What a Nanobody Needs at a Loop-Rich Site on Sulfolobaceae Ubiquitin

A tyrosine in a surface loop was the landmark of this site on ubiquitin from Sulfolobaceae, offering a binder an aromatic ring to lean on and a hydroxyl for hydrogen bonding. The binder was a nanobody of 119 residues. Nothing was measured in a lab: the structures were predicted, and each mutation's effect was judged from the modelled interface.

Target sequence: MIKIVLKGPLVSQIGKREIEINATSIFEALSSIDNGKSILIDRNNKIRAGYIILVNGKDWRMLESNYLQPNDIIEIIPVNHGG

Starting nanobody: QVQLVESGGGLVQAGGSLRLSCAASGYISHINDLGWYRQAPGKERELVAGILIKSGRTYYADSVKGRFTISRDNAKNTVYLQMNSLKPEDTAVYYCAAFDGHTVGRMYWGQGTQVTVSS

This is the structural model for those sequences.
Amino acid sequence: MIKIVLKGPLVSQIGKREIEINATSIFEALSSIDNGKSILIDRNNKIRAGYIILVNGKDWRMLESNYLQPNDIIEIIPVNHGG
Amino acid sequence: QVQLVESGGGLVQAGGSLRLSCAASGYISHINDLGWYRQAPGKERELVAGILIKSGRTYYADSVKGRFTISRDNAKNTVYLQMNSLKPEDTAVYYCAAFDGHTVGRMYWGQGTQVTVSS
């Protein structure tokens, strides 16, 4: 089981602040949250820009792998464009 | 720009074995990991096993640990899934997957190969 923590407008969009799911990869976890609505992953299977996605406090792009360990915590933070 | 071609699926009795193969081609220099996902009817696609291209480190779903082994032939850009002690619940379409985690955060999928385990 992993824990997903949603921030900002995502809480309203998804209807939850925290979610526990059984996922073993980042892509699997994000797809489950999207539930077909393409909020986090676009129609070309690409993770959308405009979010900071942290796994145990570390940006997903800095991780060794796409794969998750039990009890990992994913934080998803929408980023407003600030000038 | 990444092409994945699976093979090795089929019908097998419970307790049997199958070996799946996936040949990767195209712009593979940016691929972080290769893996196998599966999707049973009415269920979401789930990770089965994955392997990091750089280190060779492997990952498995709990449901297949001890029964399935992922491996890679570095010279041929081919990944394999050895499936032993197969159970009816392993019945699914198995997809090879490649993740580009360094540039764009994109997942590439093969067309899938059917594995059916009968009792």
């Amino acid at each position: 089981m992993i824990k997903i923590v949603l921030k900002g407008p995502l809480v309203s969009q998804i209807g939850k602040r925290e979610i526990e799911i059984n996922a073993t990869s980042i892509f699997e976890a994000l797809s489950s949250i999207d539930n077909g609505k393409s909020i986090l992953i676009d129609r070309n299977n690409k993770i959308r820009a405009g979010y900071i996605i942290l796994v145990n406090g570390k940006d997903w792009r800095m991780l060794e792998s796409n794969y998750l360990q039990p009890n990992d915590i994913i934080e998803i933070i929408p980023v407003n464009h600030g000038g | 720009q990444v092409q994945l071609v699976e093979s090795g699926g089929g019908l097998v009795q419970a307790g049997g074995s199958l070996r799946l193969s996936c040949a990767a081609s195209g712009y593979i220099s940016h691929i972080n990991d290769l893996g196998w996902y599966r999707q049973a009817p009415g269920k979401e696609r789930e990770l089965v096993a994955g392997i990091l291209i750089k280190s060779g480190r492997t990952y498995y779903a709990d449901s297949v640990k001890g029964r399935f082994t992922i491996s890679r032939d570095n010279a041929k850009n081919t990944v394999y899934l050895q499936m032993n002690s197969l159970k009816p619940e392993d019945t699914a379409v198995y997809y090879c997957a490649a993740f580009d985690g360094h540039t764009v955060g994109r997942m590439y999928w093969g067309q899938g190969t059917q594995v059916t385990v009968s009792s």

Residues are numbered sequentially along each chain, without an antibody numbering scheme, and belong to the nanobody unless marked as the target's. At the start, Asp33 and Leu34 of CDR1, framework Leu47, and Leu52 and Tyr59 of CDR2 surrounded that tyrosine, target Tyr67. CDR3 reached target Trp60 and Phe27 and ran along the target loop from Asn45 to Ile47. Each trial was built on, and compared with, the best design so far.

Trial 1. Serine in place of Arg57 in CDR2, with glutamate in place of Gly101 in CDR3, underperformed in silico. Arg57 had formed a salt bridge with target Glu64, while Gly101 had only grazed target Trp60 and Arg61. The variant could not be placed reliably. Losing the charge pair may have mattered, but the two effects could not be separated.

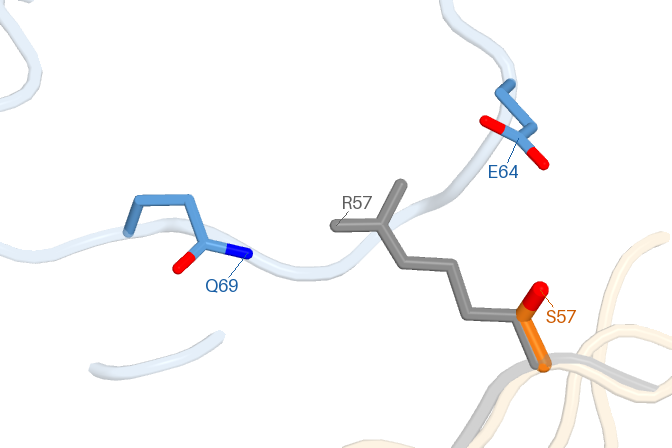
Serine in place of Arg57, overlaid on the earlier pose near target Glu64 and Gln69, with the old side chain gray, the new one orange and target residues blue. Throughout, dashed lines are the polar contacts of just the one model drawn; the text goes by what most predictions agree on, which may be fewer bonds.

Trial 2. With valine in place of Gly105 in CDR3, the modelled interaction got weaker. Glycine had made a backbone-to-backbone hydrogen bond with target Ile47, and no dependable pose emerged for the mutant. Valine branches right beside the backbone, which may have suited this close approach poorly.

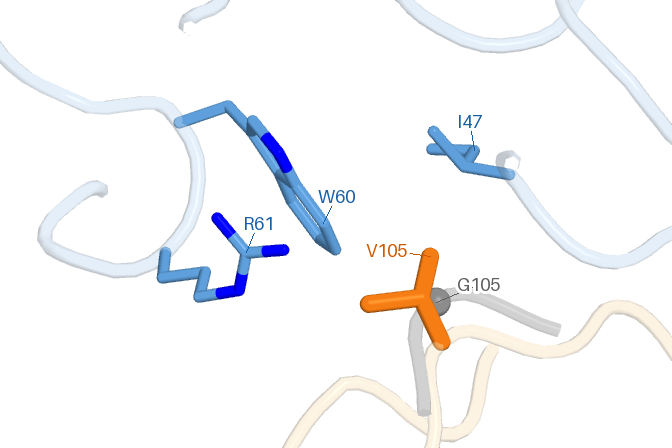
Valine in place of Gly105, overlaid on the earlier pose near target Ile47, Trp60 and Arg61.

Trial 3. Glutamine in place of Asp33 and lysine in place of Arg106 in CDR3 together weakened the modelled interaction. Asp33 had both hydrogen-bonded to and rested against target Tyr67, and Arg106 had lain along target Lys46. The new pose was uncertain. A longer, neutral side chain may have fitted Tyr67 less well, though the lysine could also have been responsible.

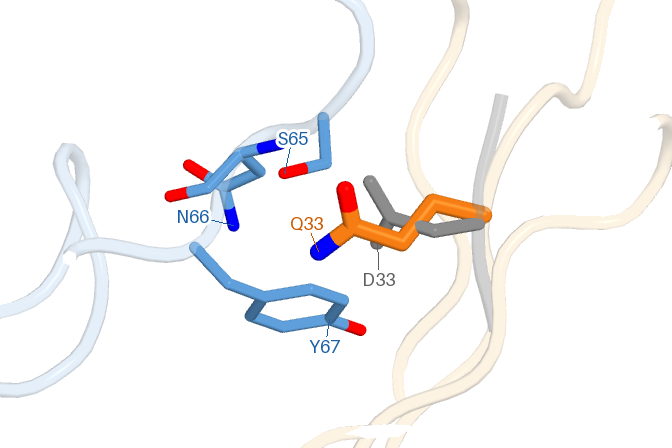
Glutamine in place of Asp33, overlaid on the earlier pose near target Ser65, Asn66 and Tyr67.

Trial 4. Threonine in place of Arg106 performed about the same in silico and was not kept. The short side chain gave up the contact with target Lys46, and the nanobody shifted. New contacts, including Asn32 with target Glu64 and Arg45 with target Phe27, may have offset those lost by Leu52, Tyr59 and Val104.

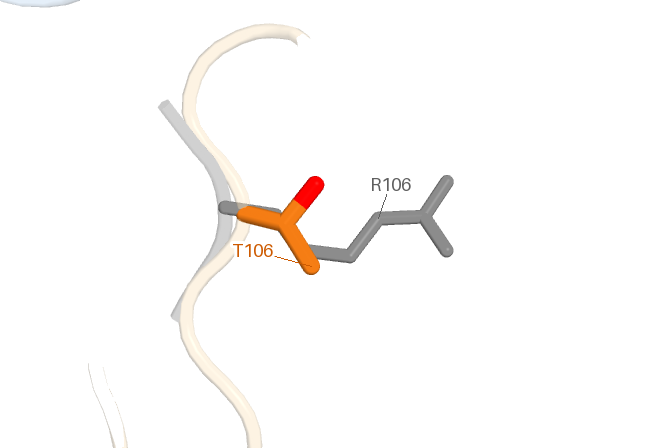
Threonine in place of Arg106, with the old binder overlaid on the new pose and no target residue near enough to draw.

Trial 5. Phenylalanine in place of Gly105 left the modelled interaction essentially unchanged and was set aside. Where glycine had bonded to the backbone of target Ile47, the ring nestled against target Ile26, Ile47 and Trp60, while Tyr59 and Val104 each lost a contact. There was evidently room for a large group, so size alone did not explain the valine result.

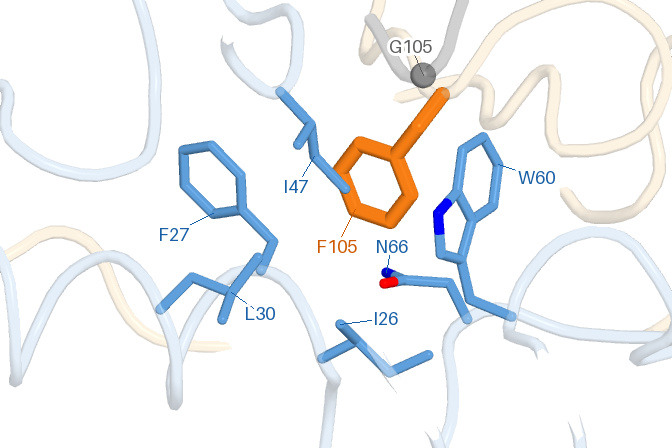
Phenylalanine in place of Gly105, among target residues including Ile26, Ile47 and Trp60.

Trial 6. Aspartate in place of Thr103 in CDR3 outperformed the starting design in silico and was carried forward. Neither residue held a steady contact with the target, so direct contacts did not explain the gain. One possibility was a longer-range attraction to target Lys46 and Arg61, on the surface that CDR3 faced.

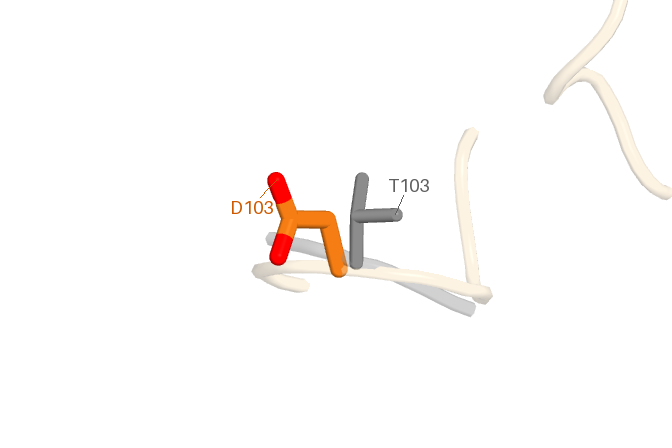
Aspartate in place of Thr103, with no target residue near enough to draw.

Trial 7. The pairing of alanine in place of Phe99 in CDR3 and lysine in place of Gly101 made the modelled interaction much weaker. Phe99 had pressed against target Trp60 and Asn66, whereas Gly101 had only brushed Trp60. No reliable pose remained. Removing an aromatic ring from the interface was a plausible cause, although neither mutation was tested alone.

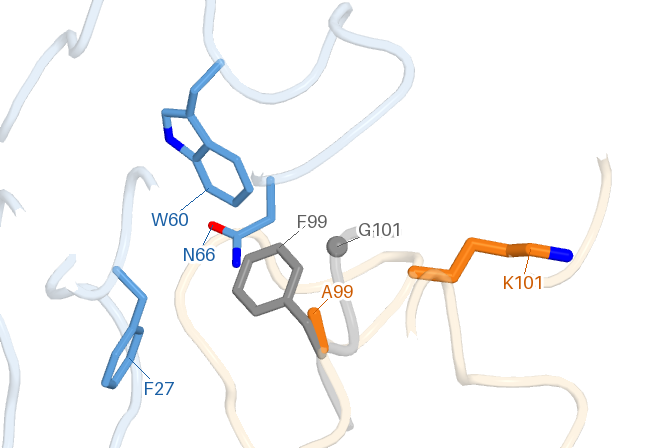
Alanine in place of Phe99 and lysine in place of Gly101, overlaid on the earlier pose near target Phe27, Trp60 and Asn66.

Trial 8. Valine in place of Arg106 underperformed badly in silico. In the best design so far, Arg106 lay against target Lys46 and also hydrogen-bonded to the backbone of target Asn44; the mutant's placement was uncertain. Valine lacks arginine's reach and polar tip. Since threonine had been tolerated earlier, the cost seemed to depend on the substitute or on the surrounding design.

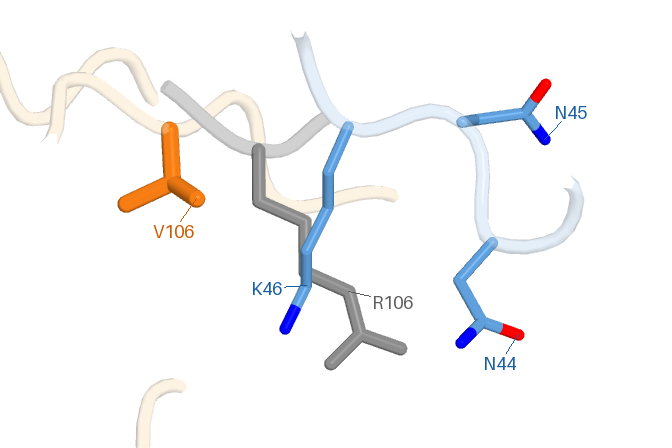
Valine in place of Arg106, with target Asn44, Asn45 and Lys46.

Trial 9. With arginine in place of Gly35 in CDR1 and threonine in place of Arg106, the modelled interaction became far weaker. Gly35 had sat at the edge of target Tyr67, and the variant found no trustworthy pose. Arginine may have crowded that spot, or the hydrogen bond from Arg106 to target Asn44 may have been missed.

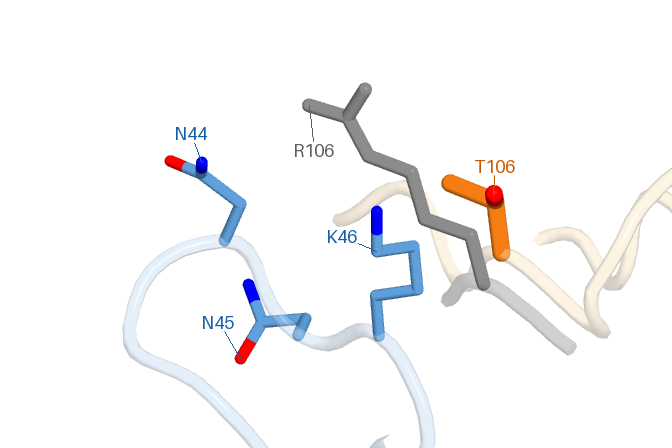
Threonine in place of Arg106, overlaid on the earlier pose near target Asn44, Asn45 and Lys46.

Trial 10. With asparagine in place of Val104 in CDR3, the modelled interaction got stronger, and the mutation joined Asp103 in the best design so far. Valine had simply leaned on target Lys46, while asparagine hydrogen-bonded to the backbone of target Ile47. A small polar residue probably suited this loop better, since its exposed backbone offered hydrogen-bonding partners.

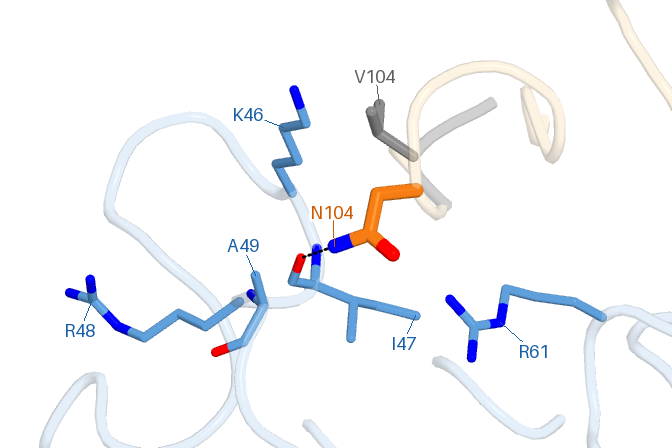
Asparagine in place of Val104, near target Lys46, Ile47 and Arg61.

Trial 11. Valine in place of Leu52, with lysine in place of Gly101, outperformed the best design so far by a wide margin in silico, and both were kept. Valine retained leucine's contacts with target Ser65 and Tyr67 and added target Glu64. Lysine reached the backbone of target Arg61 and Leu63, making hydrogen bonds that glycine had not; its amino group is well suited to backbone carbonyls. Asp33 and framework Tyr37 gained contacts, while Gly105 and Arg106 lost their hydrogen bonds to the target's backbone. The smaller valine may have let the nanobody settle closer, but the credit belonged to the pair.

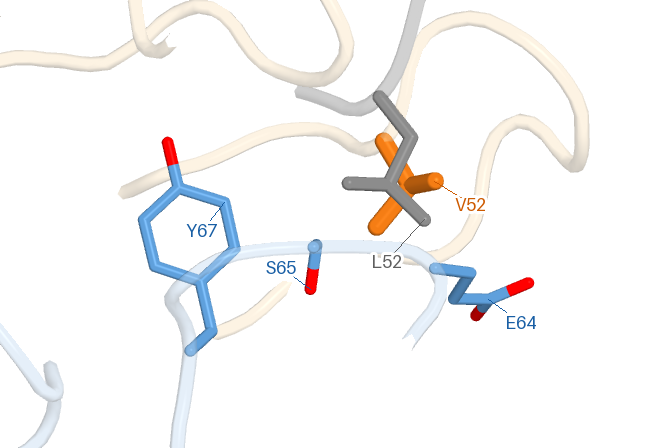
Valine in place of Leu52, beside target Glu64, Ser65 and Tyr67.

Trial 12. Threonine in place of Asn32 in CDR1, together with proline in place of Phe99, sharply weakened the modelled interaction. Asn32 had hardly reached target Glu64, but Phe99 had covered target Trp60, Ser65 and Asn66. The pose became unreliable. Lys101 was already present this time, so suspicion fell further on the loss of the ring, though proline could also have distorted the backbone.

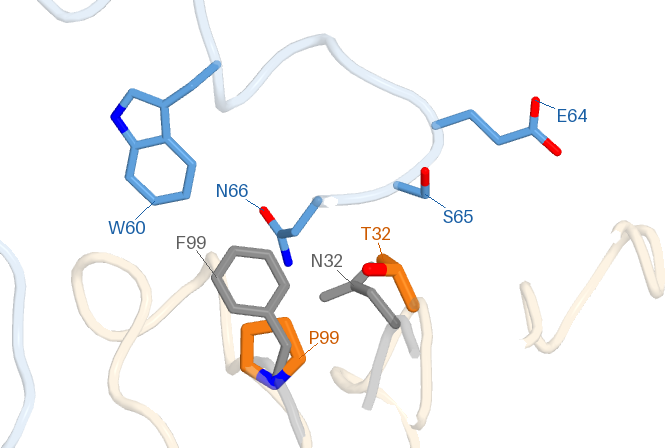
Proline in place of Phe99 and threonine in place of Asn32, near target Trp60, Glu64, Ser65 and Asn66.

Trial 13. Methionine in place of Leu34 and aspartate in place of His102 in CDR3 made no appreciable difference in silico and were not adopted. Residue 34 still hydrogen-bonded to target Tyr67 through its own backbone, which probably made its side chain less important. Residue 102 had no lasting target contact in either form, and Lys101 gained one with target Arg61.

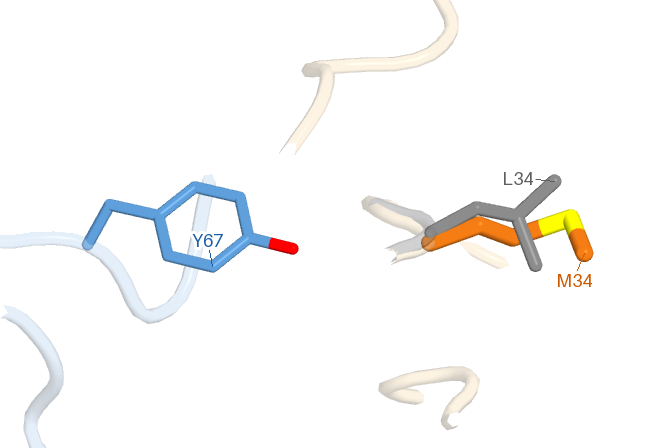
Methionine in place of Leu34, beside target Tyr67.

Trial 14. A variant with tyrosine in place of Gly35 and proline in place of Arg57 underperformed severely in silico. Unlike glycine, the new tyrosine lay firmly against target Tyr67 and hydrogen-bonded to target Asn66, but Asp33 and Leu34 lost their hydrogen bonds to Tyr67. Proline gave up arginine's faint contact with target Glu64. The added ring appeared to displace a better arrangement, although proline may have contributed.

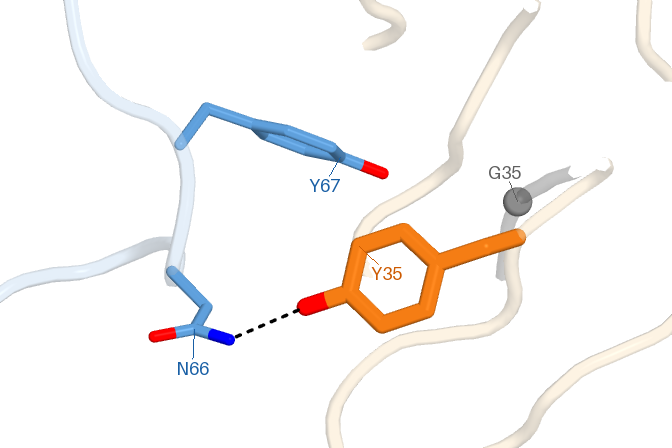
Tyrosine in place of Gly35, beside target Asn66 and Tyr67.

Trial 15. The modelled interaction got much weaker with serine in place of Arg57 and aspartate in place of Asn104. Serine hydrogen-bonded to target Glu64, which arginine had only skimmed. Aspartate formed a salt bridge with target Arg61, replacing asparagine's contact with target Lys46 and its backbone-to-backbone bond with target Ile47. Other hydrogen bonds appeared, but Tyr37 lost hold of target Phe27 and Asn66, and Asp33 of target Ser65. Attractive new bonds apparently did not repay the rearrangement.

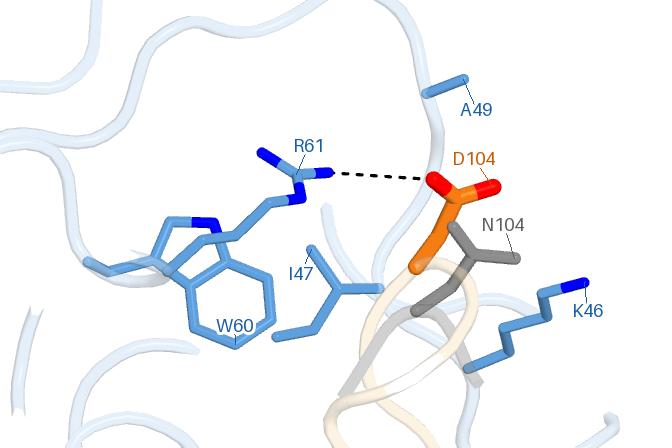
Aspartate in place of Asn104, near target Lys46, Ile47 and Arg61.

Trial 16. Aspartate in place of Gly50 in CDR2 greatly underperformed in silico. Glycine had sat just within reach of target Tyr67, and aspartate made only glancing contact with target Ser65 and Asn66. Despite gains by Asn32 and Tyr37, Asp33 lost its hydrogen bonds to target Asn66 and Tyr67. A second carboxylate in this tight space may have crowded or repelled it.

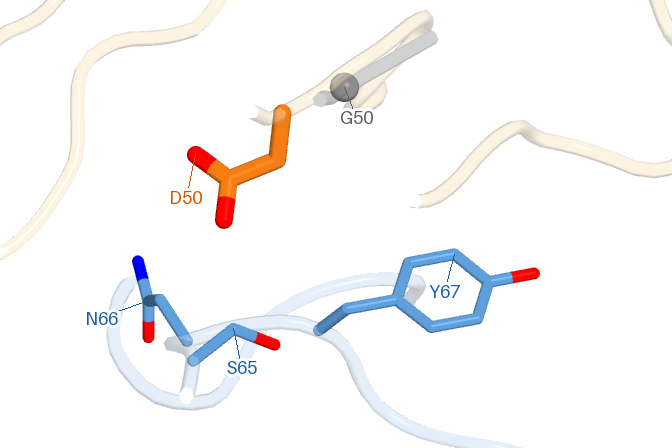
Aspartate in place of Gly50, near target Ser65, Asn66 and Tyr67.

Trial 17. Histidine in place of Tyr59 held the modelled interaction roughly level and was not retained. Tyrosine had spanned target Tyr67, Leu68 and Gln69, while the smaller ring kept only Tyr67. The two outer contacts therefore seemed to contribute little.

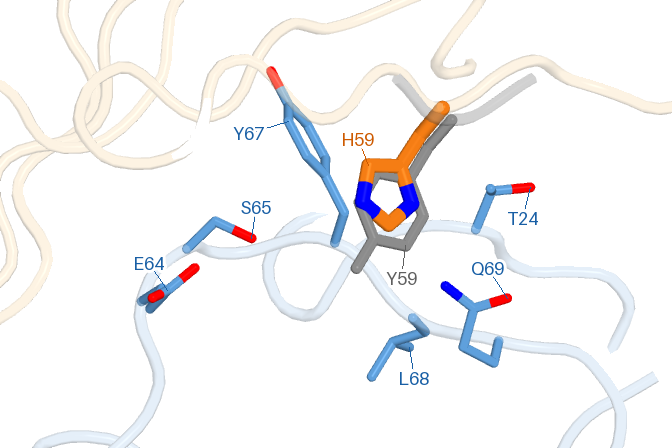
Histidine in place of Tyr59, near target Tyr67, Leu68 and Gln69.

Trial 18. Leucine in place of Ile51 in CDR2 and leucine in place of Val52 left the modelled interaction far weaker. Residue 51 stayed marginal to target Tyr67, and residue 52 still met target Glu64, Ser65 and Tyr67. However, Asp33 lost target Ser65 and Tyr37 lost target Phe27 and Asn66, partly undoing the gains of trial 11. This fitted a preference for valine at 52, though the mutation at 51 prevented a clean test.

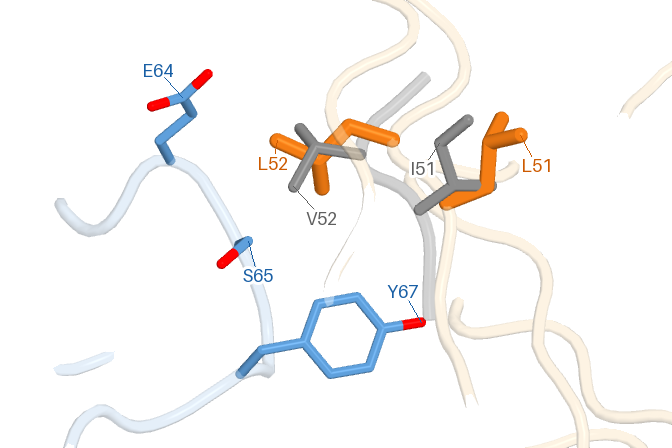
Leucine in place of both Val52 and Ile51, near target Glu64, Ser65 and Tyr67.

The best design overall came from trial 11 and carried Val52, Lys101, Asp103 and Asn104. It far outperformed the starting nanobody in silico, and its interface was predicted with confidence. In this complex Asp103 formed a salt bridge with target Lys46, a contact not seen when it was introduced.

Final nanobody: QVQLVESGGGLVQAGGSLRLSCAASGYISHINDLGWYRQAPGKERELVAGIVIKSGRTYYADSVKGRFTISRDNAKNTVYLQMNSLKPEDTAVYYCAAFDKHDNGRMYWGQGTQVTVSS

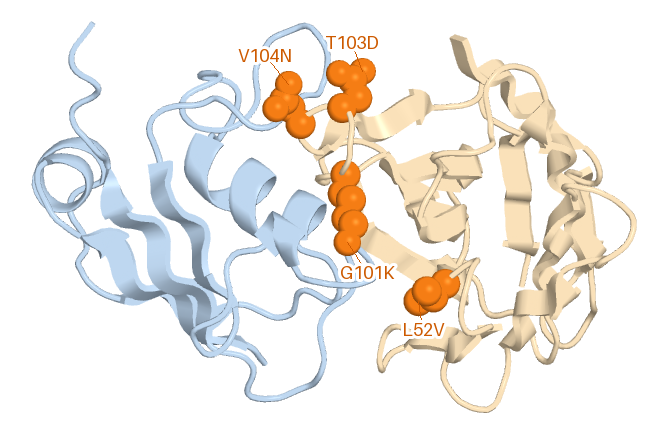
The whole final complex, with the target pale blue, the nanobody pale orange and the side chains that differ from the start as orange spheres.

The predictions favored a close fit around target Tyr67 and the loop leading to it: aspartate at 33 and the backbone of 34 for hydrogen bonds, compact valine at 52, and a ring at 59, either tyrosine or histidine. Framework Tyr37 and Leu47 extended the interface toward target Ser25, Phe27 and Glu28. In CDR3, they favored aromatic Phe99 against target Trp60, long, positive Lys101 (gained together with Val52) reaching the backbone of target Arg61 and Leu63, acidic Asp103 near target Lys46, and neutral, polar Asn104 beside target Ile47. Met107 lay against target Phe27 throughout the starting and final models, and arginine remained the safest choice at 106.

The predictions argued against aspartate at 50, valine at 105 and valine at 106. Less firmly, because these came in pairs, they argued against bulk at 35, removal of the ring at 99, and replacement of Asp33, Arg57 or Asn104. Extra contacts tended not to help when they came at the expense of those made by Asp33 and Tyr37.